# An antibody Fv against a bacterial carboxymuconolactone decarboxylase-like protein

Target sequence: MKKKLPSRYEKFRKDFPAVMDAYEKLGKNCIGAGPLSKKECALVKLGIAVGAGHEGAVHAHTRRALEAGIKPSEIKHAVLMATTTIGFPRMMAALSWADDVLCKCECGCDSKK

Starting antibody: VH: QVQLQQSRAELARPGASVKMSCKASGYSLDMARIQWVKQRPGQALEWIGYIDAWDDETKNNQKFKDKATLTADKSSSTAYMQLSSLTSDDSAVYYCARRYELDIYWGQGTTLTVSS VL: DIVLTQSPAILSVTPGDSVSLSCRASQSINEDLHWYQQRSHESPRLLITYASIRGSGIPSRFSGNGSGTDFTLNINSVETEDFGMYFCQQDHNDISTFGGGTKLEIK

The target is a bacterial protein with a carboxymuconolactone decarboxylase-like domain. The site is largely helical and rich in charge: target K38, K39, R63, R64 and K71 lie among acidic residues such as E24 and E67 and nonpolar ones such as I31 and L66.

All structures here are computed, and every statement about binding is a prediction drawn from a modelled interface, not a measurement. Residues are numbered sequentially along each chain rather than by an antibody convention. Each round alters the parent sequence, meaning the best design so far, and is compared with it.

## Round 1

With heavy-chain R99->W and light-chain D94->Y, predicted affinity falls sharply. In the parent sequence, R99 of CDR-H3 rests against target L66, and D94 of CDR-L3 forms a salt bridge with target K39. The variant cannot be placed reliably, so its contacts are unknown. Added bulk or lost charge could be responsible, and both changes are dropped.

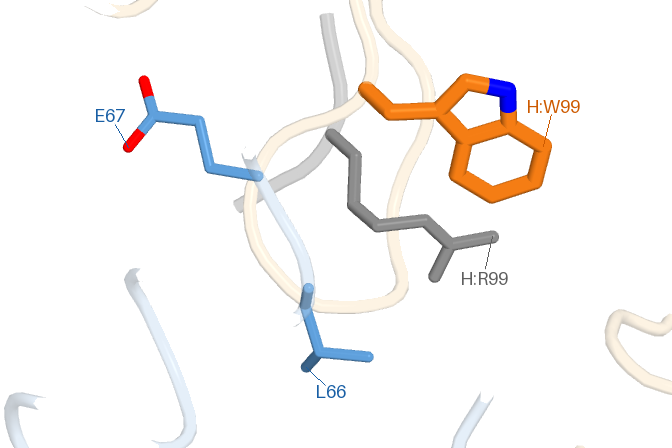
Heavy-chain R99->W beside target L66 and E67, with the old side chain gray, the new one orange and target residues blue. In every panel, a dashed line is a polar contact in that particular model; the description keeps to bonds found in a majority of the models.

## Round 2

Heavy-chain D30->N and W54->M make the modelled interaction stronger. In CDR-H1, D30 pairs with target R13 but sits near the like charge of target E24. Neutral asparagine gives up that salt bridge and hydrogen-bonds to E24. In CDR-H2, methionine keeps tryptophan's contacts with target I31 and K38 while exchanging K28 for R64, which also gains a salt bridge from heavy-chain D52. Relieved repulsion and a more flexible side chain may each help. Both changes enter the parent sequence.

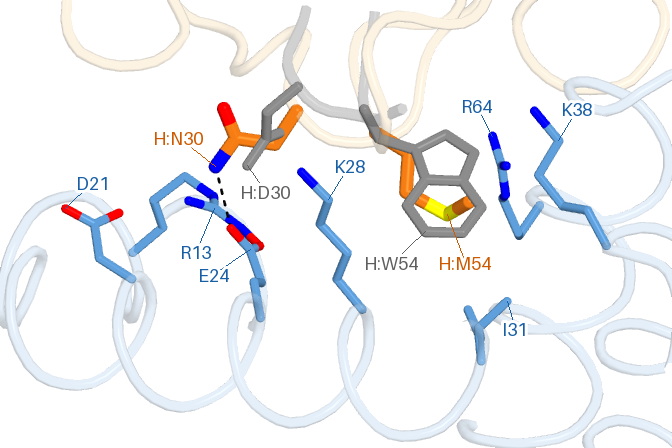
Heavy-chain D30->N and W54->M with target R13, E24, K28, I31, K38 and R64.

## Round 3

Predicted affinity drops steeply with heavy-chain D52->T and D55->E. Both CDR-H2 aspartates form salt bridges with target K38, and D52 also reaches target R64. Threonine removes one charge, and glutamate moves the other outward. No dependable model of the complex emerges, so disruption of this acidic cluster is only a plausible explanation. The aspartates stay.

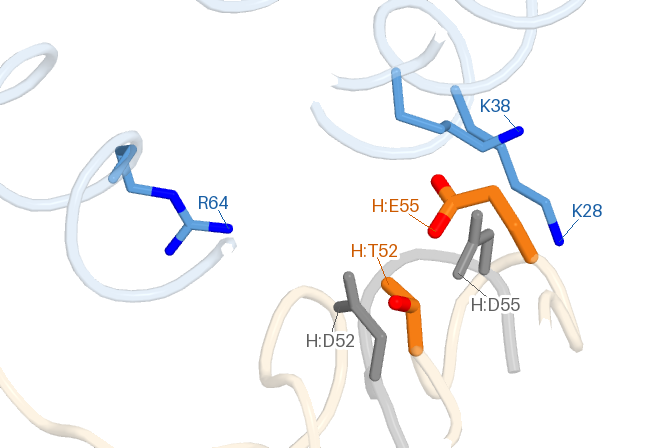
Heavy-chain D52->T and D55->E near target K28, K38 and R64.

## Round 4

Light-chain N30->E raises predicted affinity. The CDR-L1 asparagine has no steady partner, whereas glutamate lies along target K71 and forms a salt bridge with it. Neighbouring light-chain E31 now touches K71 too and hydrogen-bonds to target S73. These gains apparently outweigh E30's proximity to acidic target E74 and the loss of light-chain D91's salt bridge to K71. The change is carried forward.

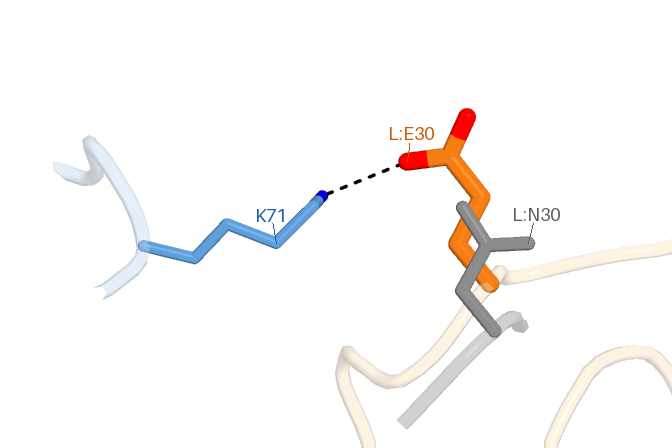
Light-chain N30->E next to target K71.

## Round 5

The modelled interaction gets weaker with heavy-chain M54->W and light-chain E31->G. Tryptophan spreads onto target E24 and K28 but leaves K38. Glycine, lacking a side chain, loses E31's contact with target K71 and its hydrogen bond to S73. Either change could account for the decline, and neither is kept.

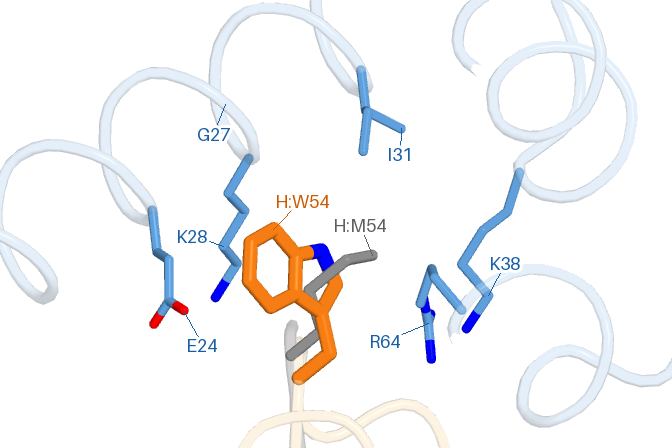
Heavy-chain M54->W among target E24, K28, I31, K38 and R64.

## Round 6

When heavy-chain M31->N is combined with light-chain I53->L, predicted affinity rises. M31 of CDR-H1 lies against target R64 and makes a backbone hydrogen bond to it, while asparagine only brushes R64 and E67. In CDR-L2, leucine grazes target P72 just as isoleucine does. The contacts do not explain the gain. Both changes join the parent sequence.

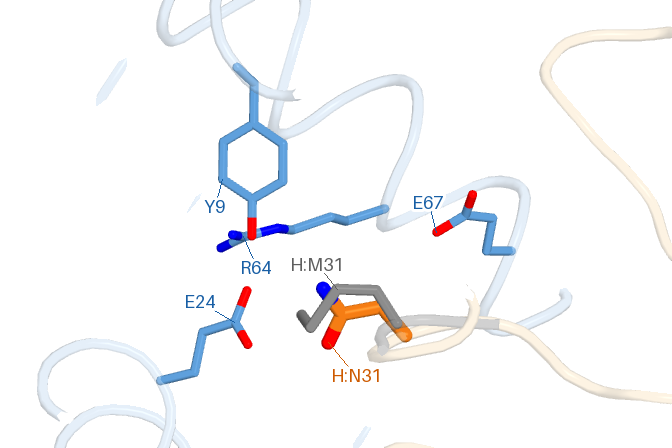
Heavy-chain M31->N with target Y9, E24, R64 and E67.

## Round 7

Heavy-chain M54->D and light-chain E30->Q weaken the modelled interaction. Aspartate finds a salt bridge and a backbone hydrogen bond with target K28 but abandons methionine's packing against I31 and K38. Glutamine offers target K71 a hydrogen bond in place of a salt bridge. The new ion pair seems insufficient to repay these losses, and the parent sequence stands.

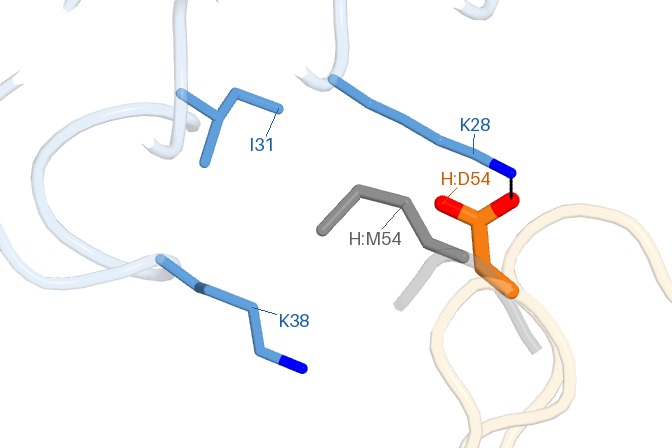
Heavy-chain M54->D near target K28, I31 and K38.

## Round 8

With light-chain E30->S and E31->D, predicted affinity falls. Serine hydrogen-bonds to target K71, and D31 takes up a salt bridge with it. However, the hydrogen bond to target S73 disappears, and light-chain positions 30 to 32 no longer pack against the lysine. Shorter side chains probably enclose it less well, even with charge pairing available. Both glutamates are retained.

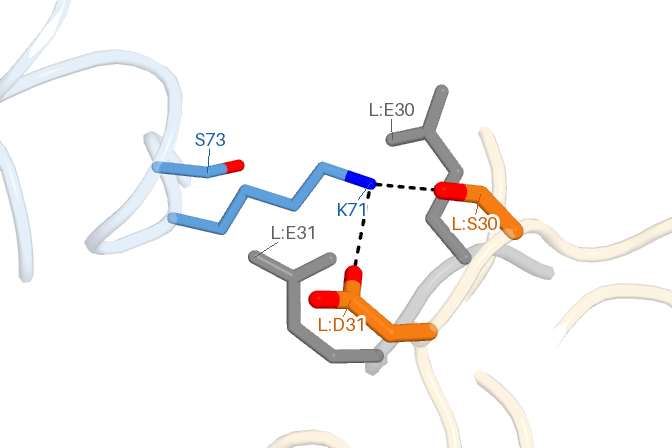
Light-chain E30->S and E31->D beside target K71 and S73.

## Round 9

Heavy-chain N30->R and light-chain L53->R leave predicted affinity about the same. R30 replaces a hydrogen bond to target E24 with salt bridges to D21 and E24, but approaches positive R13. R53 settles against target P72 and hydrogen-bonds to the backbone of target L102, but approaches K76. Attraction and repulsion may cancel on this mixed surface. Neither arginine is adopted.

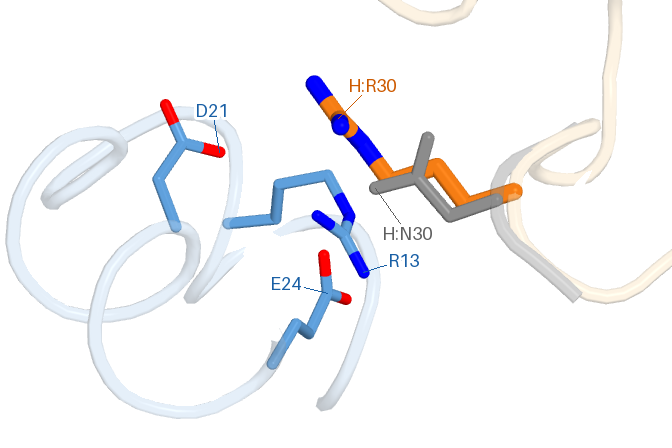
Heavy-chain N30->R with target R13, D21 and E24.

## Round 10

A weaker modelled interaction follows heavy-chain R99->Q and light-chain E30->N. Glutamine scarcely reaches target L66, which the longer arginine covers. Asparagine has no stable contact with target K71, and light-chain D32 loses its salt bridge there as well. New contacts between CDR-H3 and target K104 do not appear to compensate. The decline agrees with round 4, although position 99 may contribute, and both changes are discarded.

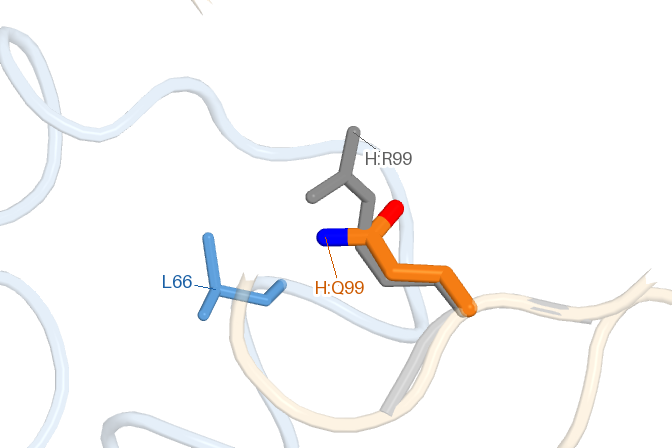
Heavy-chain R99->Q next to target L66.

## Round 11

Heavy-chain R33->H lowers predicted affinity. The CDR-H1 arginine sits near the like charge of target K39, but it also rests on target A68 and hydrogen-bonds to its backbone. Histidine keeps the packing and sheds both the repulsion and the hydrogen bond. The bond seems to matter more, so R33 remains.

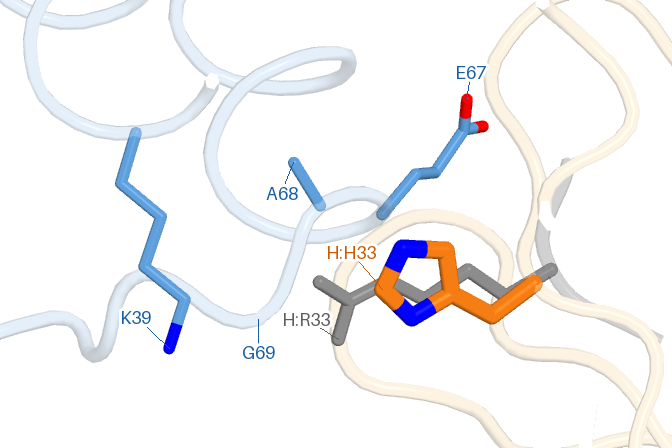
Heavy-chain R33->H near target K39, E67, A68 and G69.

## Round 12

With heavy-chain M54->W and E101->Y, the modelled interaction weakens. Tryptophan again trades target K38 for E24 and K28. In CDR-H3, tyrosine preserves contact with target R63 and V101, reaches K104 and makes a backbone hydrogen bond to E67. It cannot replace glutamate's salt bridge to R63, and heavy-chain Y100 loses touch with that arginine. Wider aromatic contact may be a poor exchange for these interactions. Neither change is kept.

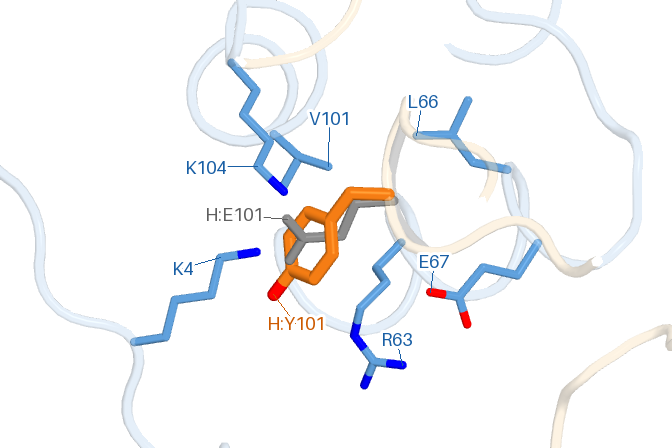
Heavy-chain E101->Y with target R63, L66, E67, V101 and K104.

## Round 13

Predicted affinity falls far after heavy-chain S28->F and light-chain D32->I. In CDR-H1, serine only skims target E10 and R13, while phenylalanine presses against both and K14. Isoleucine still touches target K71 but cannot form D32's salt bridge, and light-chain E31 and Y50 lose their packing there. A disrupted lysine site is a likely cause, though a ring among charged residues could also be costly. The parent sequence is unchanged.

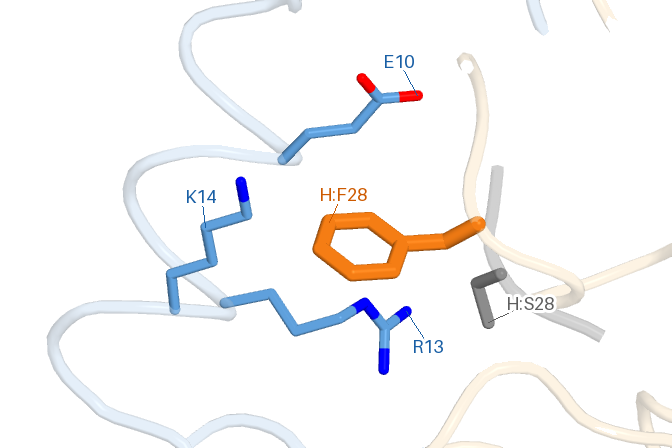
Heavy-chain S28->F against target E10, R13 and K14.

## Round 14

Light-chain E31->G on its own makes the modelled interaction weaker. Contact with target K71 and the hydrogen bond to S73 both vanish, and glycine may also loosen the loop. This suggests that the same change could have been enough to cause the decline in round 5. E31 is retained.

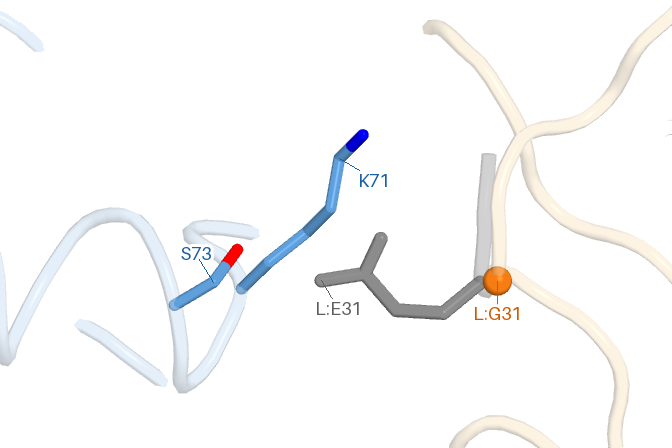
Light-chain E31->G beside target K71 and S73.

## Round 15

Heavy-chain N31->T and light-chain D94->Q bring a large fall in predicted affinity. Threonine makes closer contact than asparagine, lying against target R64 and hydrogen-bonding to E67. Glutamine loses the salt bridge to target K39 and finds no steady substitute. That loss is the more obvious suspect, but the changes are not separated, and both are dropped.

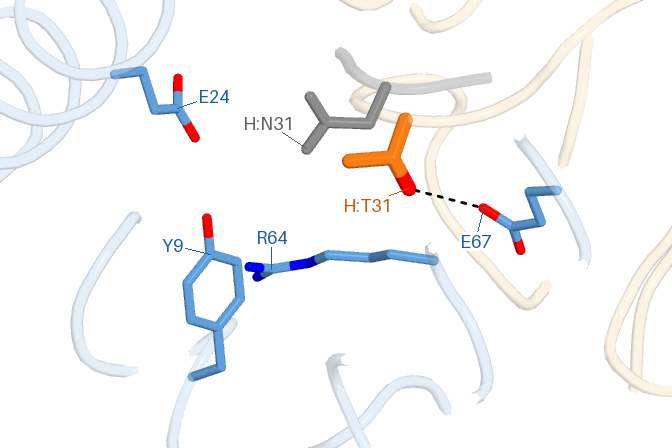
Heavy-chain N31->T with target Y9, E24, R64 and E67.

## Round 16

The modelled interaction gets much weaker with heavy-chain D55->W and light-chain D94->Y. Tryptophan lies against target I31 and K38 without aspartate's salt bridge, and heavy-chain M54 loses contact with K38. Tyrosine makes no lasting contact, giving up the bridge to target K39. Removing acidic partners from these adjacent lysines probably explains the result. Both aspartates stay.

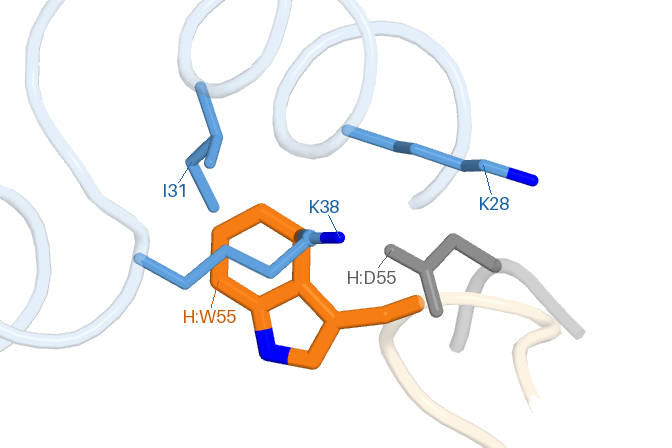
Heavy-chain D55->W near target K28, I31 and K38.

## The resulting design

The best design is the one from round 6. It carries heavy-chain D30->N, M31->N and W54->M together with light-chain N30->E and I53->L. Its predicted affinity is far above that of the starting antibody, and its interface is modelled with moderate confidence.

Final antibody: VH: QVQLQQSRAELARPGASVKMSCKASGYSLNNARIQWVKQRPGQALEWIGYIDAMDDETKNNQKFKDKATLTADKSSSTAYMQLSSLTSDDSAVYYCARRYELDIYWGQGTTLTVSS VL: DIVLTQSPAILSVTPGDSVSLSCRASQSIEEDLHWYQQRSHESPRLLITYASLRGSGIPSRFSGNGSGTDFTLNINSVETEDFGMYFCQQDHNDISTFGGGTKLEIK

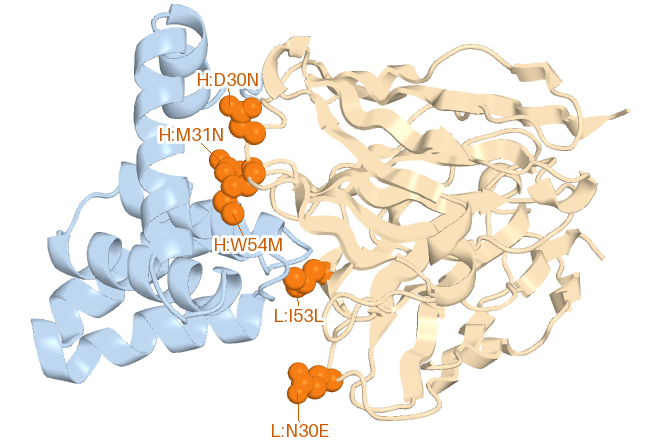
The final complex, with the target pale blue, the antibody pale orange and side chains that differ from the start shown as orange spheres.

## What this target wants from a binder

The predictions favor acidic partners for the target's lysines. Light-chain E30, E31 and D32 surround target K71, and single changes support glutamate at both 30 and 31. Heavy-chain D52, D55 and E57 meet target K38, while light-chain D94 meets K39. Every variant altering D52, D55 or D94 has much lower predicted affinity, although each carries a second change.

Elsewhere, the models favor heavy-chain R33 for its hydrogen bond to the backbone of target A68. With less direct evidence, they support glutamate at heavy-chain 101 against target R63, a long side chain at heavy-chain 99 over target L66, and flexible methionine at heavy-chain 54 against target I31 and K38. Neutral asparagine appears to suit heavy-chain 30, where target residues of both charges lie close.

The predictions argue against shortening or neutralizing the acids around target K71 and against exchanging salt bridges for aromatic bulk. On this surface, extra contact is generally no substitute for a well-placed charge or hydrogen bond.